# Antibody replacements against acyl-homoserine-lactone synthase

The target was acyl-homoserine-lactone synthase from *Pseudomonas cremoricolorata*.

Target sequence: MSAAQLHELGLFRHRVFVSRLGWDLPGVRRDTLIEFDEFDTTGTSYVLARDGKHNLIGCTRLLPTTRPYLLGQVFAHLCGDSVPHDPQIWELSRYGAASDLHPGLGIDLFKGSLRFAAHLGARDVIAVTNTSIERYFRREKVQFRRLCAPVAHAHEHLVALDFCANQYSQLEAS

Starting Fv, numbered sequentially along each chain: VH: EVQLVESGGGLVQPGGSLRLSCAASGFTFDDYNMHWVRQAPGKGLEWVGLIIVAFDLPIYDPKFQDRATISADNSKNTAYLQMNSLRAEDTAVYYCARKQRLSLEYWGQGTLVTVSS VL: DIQMTQSPSSLSASVGDRVTITCRASRDIGSQLNWYQQKPGKAPKVLIYYAGLLMEGVPSRFSGSGSGTDYTLTISSLQPEDFATYYCLQGLTLPLTFGQGTKVEIK

Here is the predicted structure of the unmutated complex.
């Protein structure tokens, strides 16, 4: 990934995760703010979705648990007895898609992200989320388990989930 | 042990330039981003910018974009802040900092830059 | 920029008092808010990360709360060593932005 691609990704992540605004209309300038954290560095892998005009419309971040990662550093209390540190366990974060304009993109991007993690050697993919997003994954029939009971934080309950990385590896190429 | 040490501060005339250094130790330098924060005497904290060391990608607060250059030398475990066209309001203690747990957890002791005739 | 409005700018209190400092963001920052303590002549020290998680070694009289745009630092029983200036920082969006600070003075 080039510095220019990383900068483009930071602008996209700000639009999706912070602004919660729709996509820019042609010829309209939007907020130039950037969303990055300290985990956007060496060893981080990204899955990007682009439309037919090469505009970025979805992203996922994958971190090996053998390096510093978000769940392990900030939300270790959601991991139960021990914080994962294993080359076959990867963390997924910053999963977002322009689903209003591209129905079904979110779940397709998630499935593709698990397949990519399996390609990188993952057996398990872990993520911190809330119980509302957990219900979404259950409704979409994604297979997962909780690492620990949910913990209250502000007006939501946070939970760490563990997804089998190989659950979509059996899908045939279209 | 993570340590950050700033240097290169001093007295500079208005319109001048200065390069500050942040020597880092106790961690793999290009695994992390290095932040610059300043504080004018008796004033609050102000973020100047950062460098994503692995990508050689600096990101600035827009108010410094035209006058500041942030860089890093991975072989020396050192980040740099170059300030040009200095003015009296640039008088401040300049800190470098590194994030952990989504916060600026590690700070140097700072280096004082004084811009005065 | 995400603007961080911190209040009060200063306060005077007695040892044992409960102290509350607030910080409001111009938009939702998803609990990516830190609280820092700074004593004269020293670098800032992080007390609280992710709105309410306490750093190791920070006394339990310090607590953080809030979500969305409104955040609070509370000192339940002020001690003499808590005389300092306190800052919030939003860490979600670049440029990172600090609140203007709250100076806590002992009466």
């Amino acid at each position: 990934m080039s510095a220019a691609q990383l900068h483009e990704l930071g602008l996209f992540r700000h639009r999706v995760f912070v602004s919660r605004l729709g996509w820019d209309l042609p010829g309209v300038r939007r907020d130039t703010l950037i969303e990055f954290d300290e985990f956007d560095t060496t060893g981080t892998s990204y899955v990007l979705a682009r439309d037919g005009k090469h505009n970025l419309i979805g992203c996922t971040r994958l971190l090996p648990t053998t390096r510093p990662y978000l769940l392990g550093q900030v939300f270790a209390h959601l991991c139960g007895d021990s914080v994962p540190h294993d080359p076959q366990i990867w963390e997924l974060s910053r999963y977002g898609a322009a689903s209003d304009l591209h129905p079904g993109l979110g779940i397709d991007l998630f499935k593709g992200s698990l397949r990519f993690a399996a390609h990188l050697g993952a057996r398990d993919v872990i993520a911190v989320t809330n119980t509302s997003i957990e219900r979404y994954f259950r409704r979409e029939k994604v297979q997962f388990r909780r690492l620990c009971a949910p913990v209250a934080h502000a007006h939501e309950h946070l939970v760490a989930l563990d997804f089998c990385a190989n659950q979509y590896s059996q899908l045939e190429a279209s | 042990e993570v340590q950050l040490v700033e240097s290169g501060g001093g007295l500079v005339q208005p319109g001048g330039s200065l390069r500050l250094s942040c020597a880092a130790s106790g961690f793999t330098f290009d695994d992390y981003n290095m932040h610059w924060v300043r504080q004018a005497p008796g004033k609050g904290l102000e973020w100047v910018g950062l460098i994503i060391v692995a990508f050689d990608l600096p990101i600035y607060d827009p108010k410094f974009q035209d006058r500041a250059t942030i860089s890093a030398d991975n072989s020396k475990n050192t980040a740099y802040l170059q300030m040009n066209s200095l003015r009296a309001e640039d008088t401040a203690v300049y800190y470098c900092a590194r994030k952990q747990r989504l916060s600026l957890e590690y700070w140097g002791q700072g280096t004082l830059v004084t811009v005065s005739s | 920029d995400i603007q961080m409005t911190q209040s009060p700018s200063s306060l005077s209190a007695s040892v044992g008092d409960r102290v509350t400092i607030t910080c409001r963001a111009s938009r939702d920052i998803g609990s990516q808010l830190n609280w820092y303590q700074q004593k004269p002549g020293k670098a800032p020290k992080v007390l609280i990360y992710y709105a309410g998680l306490l750093m190791e070694g920070v006394p339990s009289r310090f607590s953080g709360s809030g979500s969305g745009t409104d955040y609070t630092l509370t000192i339940s029983s002020l001690q003499p060593e808590d005389f300092a200036t306190y800052y919030c920082l939003q860490g979600l969006t670049l440029p990172l932005t600090f609140g203007q600070g709250t100076k806590v003075e002992i009466k």

All structures, and all verdicts on whether binding rose, fell or held, were computed rather than measured.

## CDR-H2 and the CDR3 loops

The first mutant was VH F55->T / VL G91->I. F55 had rested against target M1, L6 and T41, while G91 had grazed target F36. This variant was predicted to lose much affinity. No reliable pose emerged, so a lost aromatic contact and crowding at the former glycine remained only possibilities.

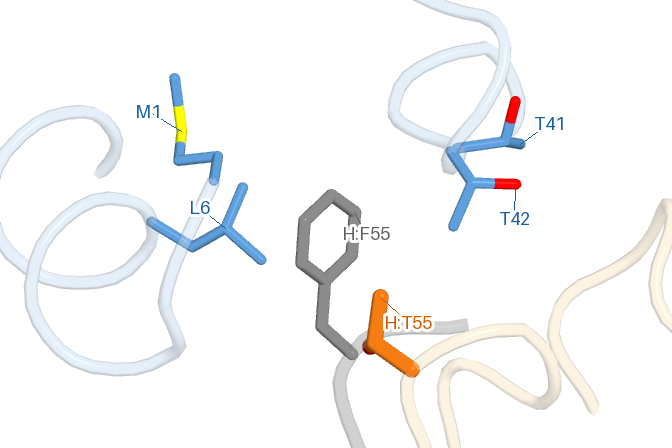
VH F55->T beside target M1, L6, T41 and T42, with the old side chain gray, the new one orange and target residues blue. These views use one predicted model apiece and draw its polar contacts as dashes; the text counts only contacts that most of the models share.

In VH K99->P / VL L94->W, the lysine had touched target E38, and the leucine had contacted target I34 and F36, with a backbone hydrogen bond to I34. The pair stabilized the modelled complex and became the running best. P99 still met E38, while W94 gave up the bond but added target T32, and VH F55 gained target F36 and D40. Broader aromatic packing or a stiffer CDR-H3 may have helped.

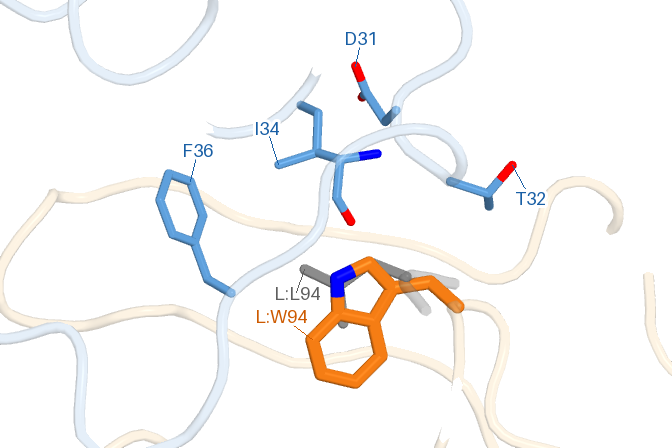
VL L94->W beside target D31, T32, I34 and F36.

## CDR-H1 and the VL framework

VH D31->S / VL Y49->M replaced an aspartate that skimmed target E38, T41 and T42 and a tyrosine lying against target V74. Predicted binding held, and the pair was not adopted. S31 made a backbone hydrogen bond with T41, and M49 still covered V74, suggesting that a nonpolar chain could stand in for the ring.

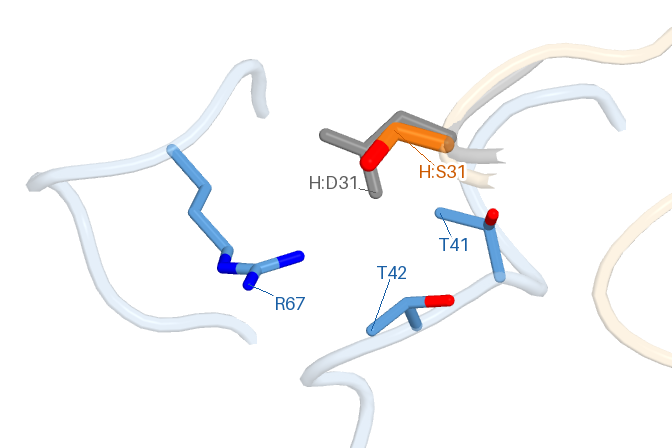
VH D31->S beside target T41, T42 and R67.

## Around target E38, Q73 and H14

Before VH R101->P / VL T93->D, the arginine had formed a backbone hydrogen bond with target E38 and leaned on target Q73. The threonine had hydrogen-bonded to target H14 and touched target V18. Engineered into the running best, these replacements greatly loosened predicted binding and left the pose uncertain. Proline may have disrupted the loop's backbone bonding, or aspartate may have suited nonpolar V18 poorly.

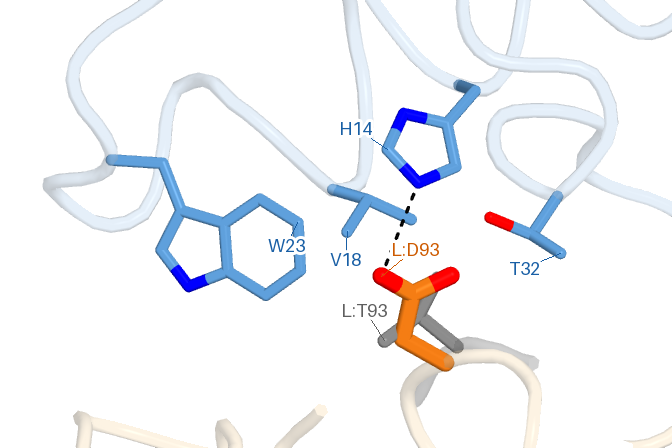
VL T93->D beside target H14, V18, W23 and T32.

VH Q100->H / VH S103->K changed a glutamine that packed against and hydrogen-bonded to target Q73, and a serine that brushed target E38. With these, the binder was expected to grip worse. H100 only grazed Q73 and E38, and K103 made no salt bridge to E38, so the lost glutamine bond probably went uncompensated.

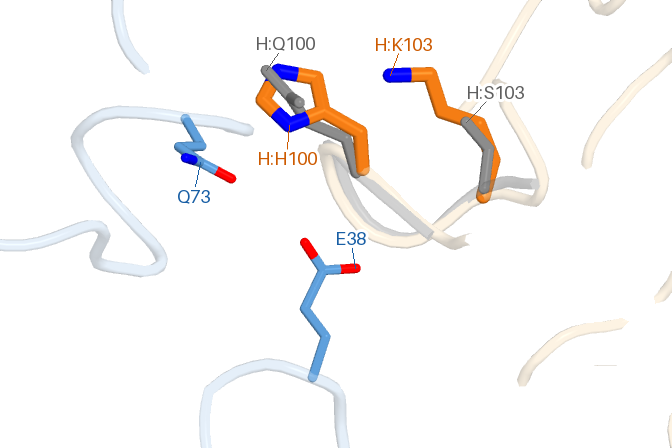
VH Q100->H / VH S103->K beside target E38 and Q73.

## CDR-H1 and CDR-H2

In VH Y32->H / VH I52->D, the tyrosine had scarcely reached target P68, whereas the isoleucine had sat against target F36. The variant was predicted to lose a great deal of affinity. It could not be placed reliably, but a charge beside a phenyl ring was a plausible cost.

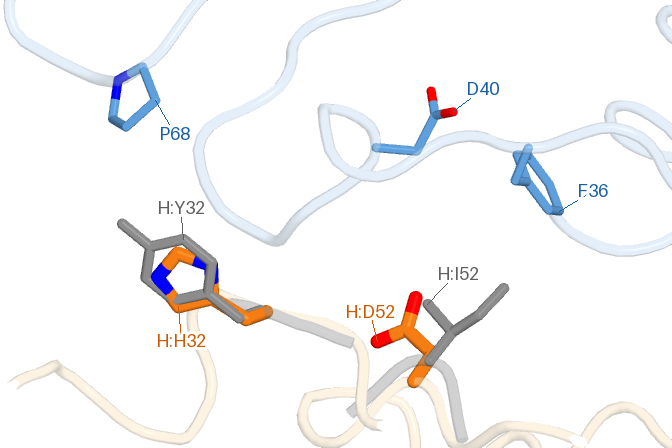
VH Y32->H / VH I52->D laid onto the earlier design's pose, beside target F36, D40 and P68.

VH D31->N / VH F55->W altered the aspartate near target E38, T41 and T42 and the ring contacting target L6, F36, D40 and T41. The computed stability of the complex was about unchanged, and the running best stayed. N31 formed a backbone hydrogen bond with T41, and W55 retained L6, F36 and D40, so this patch apparently accepted a larger aromatic.

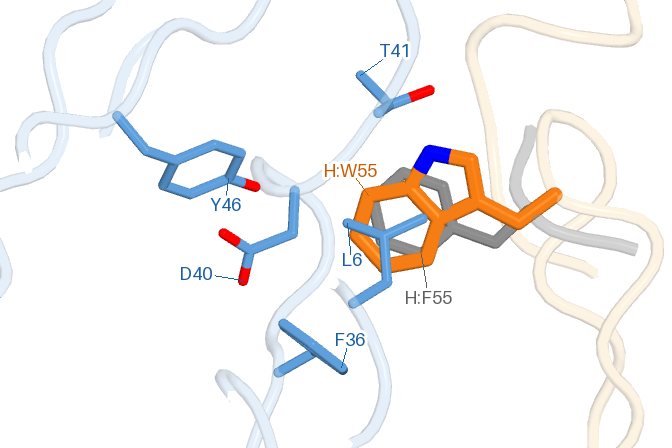
VH F55->W beside target L6, F36, D40, T41 and Y46.

## The CDR3 and CDR2 loops

VH P99->S / VL P95->V removed prolines that touched target E38 and T32, respectively. Predicted binding worsened sharply. No dependable pose was available to explain it, though either proline may have held its loop in shape.

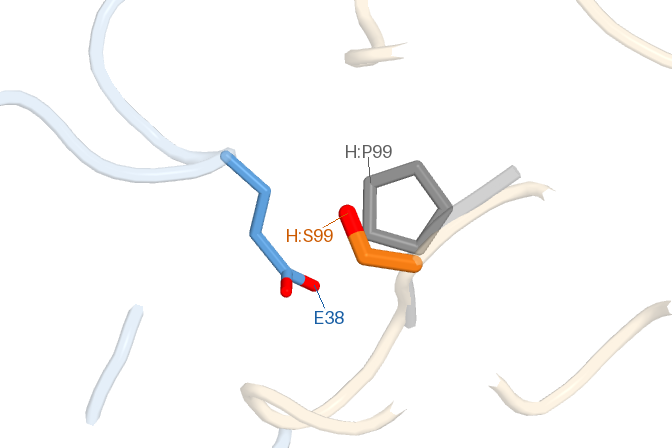
VH P99->S beside target E38.

In VL L53->F / VL T93->P, the leucine had met target V74 and H77, and the threonine target H14 and V18. Built into the running best, the pair preserved predicted binding and was not carried forward. F53 added target F75 and H153, while P93 lost the H14 hydrogen bond but touched V18 and target W23. The extra packing may have merely offset the losses.

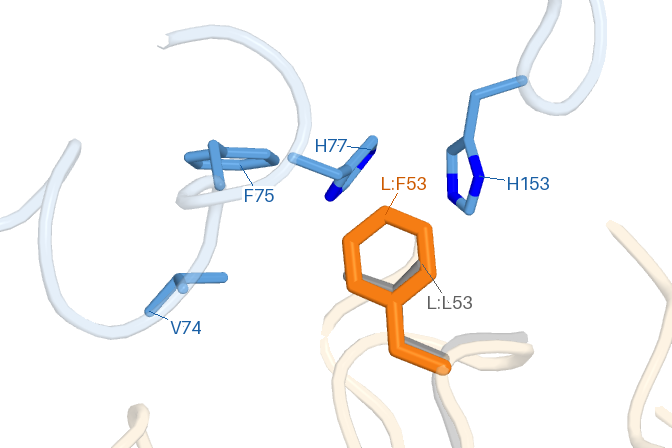
VL L53->F beside target V74, F75, H77 and H153.

VH I59->K / VH R101->Y replaced an isoleucine resting on target D31 and the arginine engaging target E38 and Q73. The binder was predicted to grip far worse, with no trustworthy pose. Both mutants lacking R101 had fared badly, hinting that arginine suited the surroundings of acidic E38, although each carried a second replacement.

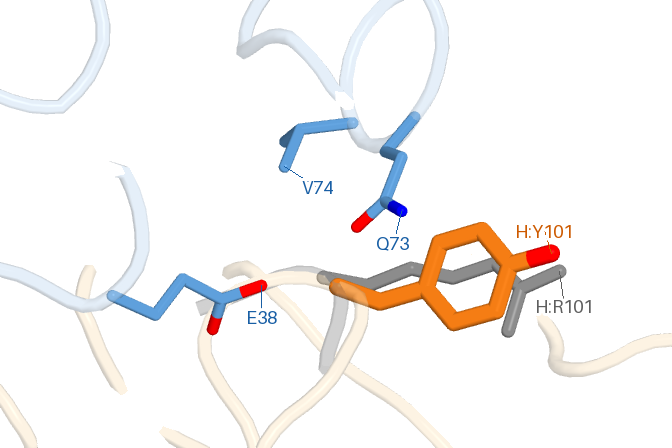
VH R101->Y beside target E38, Q73 and V74.

## The CDR1 loops and the patch around target F36

In VH D30->E / VL G30->R, the aspartate had just reached target T41, and the glycine had made no lasting contact. This variant was predicted to gain affinity and became the running best. E30 only skimmed target T41 and T42, but R30 hydrogen-bonded to the backbone of target F17. Nearby VH D31 gained a hydrogen bond to T42, against which VH A54 also packed. Either arginine's reach or better seating of CDR-H1 could have accounted for the gain.

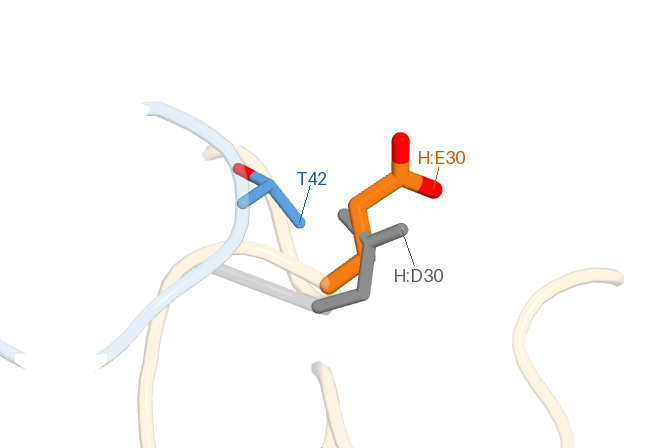
VH D30->E beside target T42.

VH D31->N / VH F55->S came next. VH D31 had by now hydrogen-bonded to target T41 and T42 and formed a salt bridge with target R67, while F55 covered target L6, F36 and D40. The pair strongly destabilized the modelled complex. N31 made only a hydrogen bond to R67, and S55 hardly reached L6. Since asparagine had been tolerated alongside W55, the missing ring was the likelier cause, although that earlier mutant had no R67 salt bridge to lose.

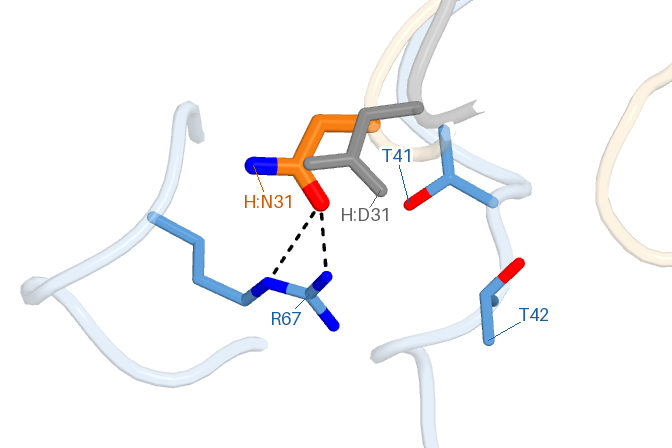
VH D31->N beside target T41, T42 and R67.

VL Q32->K / VL W94->L changed a glutamine without a steady partner and a tryptophan now only brushing target D31, T32, I34 and F36. Computed binding worsened greatly. L94 recovered its original contacts, but K32 lay near target R94, and VH F55 lost target F36 and D40. Repulsion between positive charges, weaker packing by F55, or both may have been responsible.

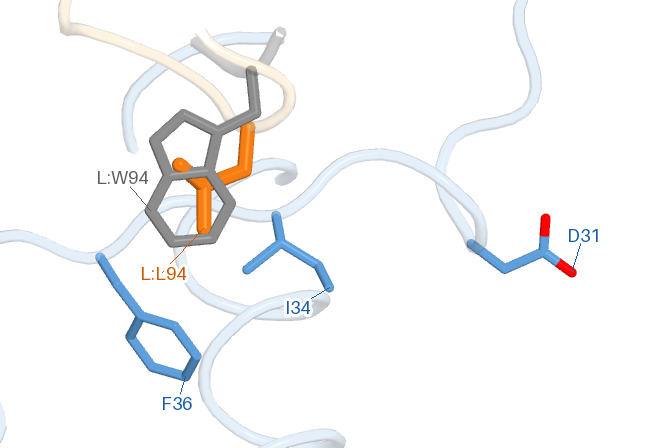
VL W94->L beside target D31, I34 and F36.

In VH F55->Y / VL Y49->S, the phenylalanine had contacted target L6, F36 and D40, and the tyrosine target V74. With this pair, the binder was expected to grip worse. Y55 hydrogen-bonded to target Y46 and the target T41 backbone but left F36, and S49 made no steady contact. The new polar bonds apparently did not repay the lost nonpolar packing.

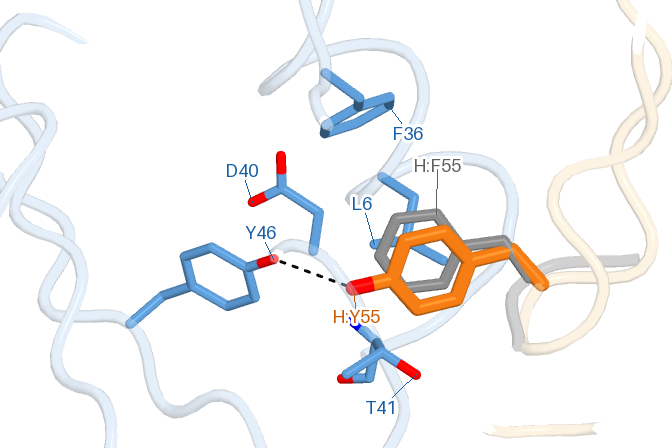
VH F55->Y beside target L6, F36, D40, T41 and Y46.

## The whole interface

The best design overall carried VH D30->E / VH K99->P / VL G30->R / VL L94->W and was predicted to bind far better than the start, with a confidently modelled interface.

Final sequence: VH: EVQLVESGGGLVQPGGSLRLSCAASGFTFEDYNMHWVRQAPGKGLEWVGLIIVAFDLPIYDPKFQDRATISADNSKNTAYLQMNSLRAEDTAVYYCARPQRLSLEYWGQGTLVTVSS VL: DIQMTQSPSSLSASVGDRVTITCRASRDIRSQLNWYQQKPGKAPKVLIYYAGLLMEGVPSRFSGSGSGTDYTLTISSLQPEDFATYYCLQGLTWPLTFGQGTKVEIK

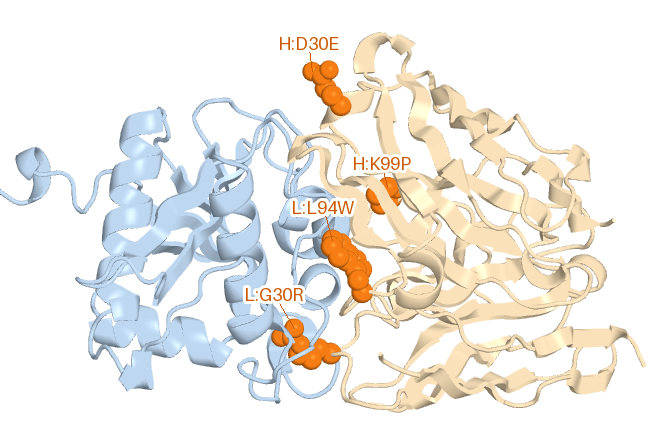
The final complex, with the target pale blue, the binder pale orange and side chains that differ from the start as orange spheres.

The predictions favored nonpolar cover on two target patches. Target L6 and F36 took an aromatic at VH 55, phenylalanine or tryptophan, supported by VH I52. Target V74, F75 and H77 took bulky hydrophobic side chains at VL 49, 50 and 53. Polar anchors came from VH Q100, R101 and L102 at target Q73 and E38, partly through backbone bonds, and from VH D31 at target T41, T42 and R67. The gains arrived in pairs, so credit stayed shared: VH P99 with VL W94, and VH E30 with VL R30.

On the same paired evidence, the predictions argued against small polar residues at VH 55 or VL 49, an acid at VH 52, a positive charge at VL 32, and giving up VH Q100, VH R101 or both CDR3 prolines. Added contacts did not by themselves raise predicted affinity when existing ones were lost in exchange.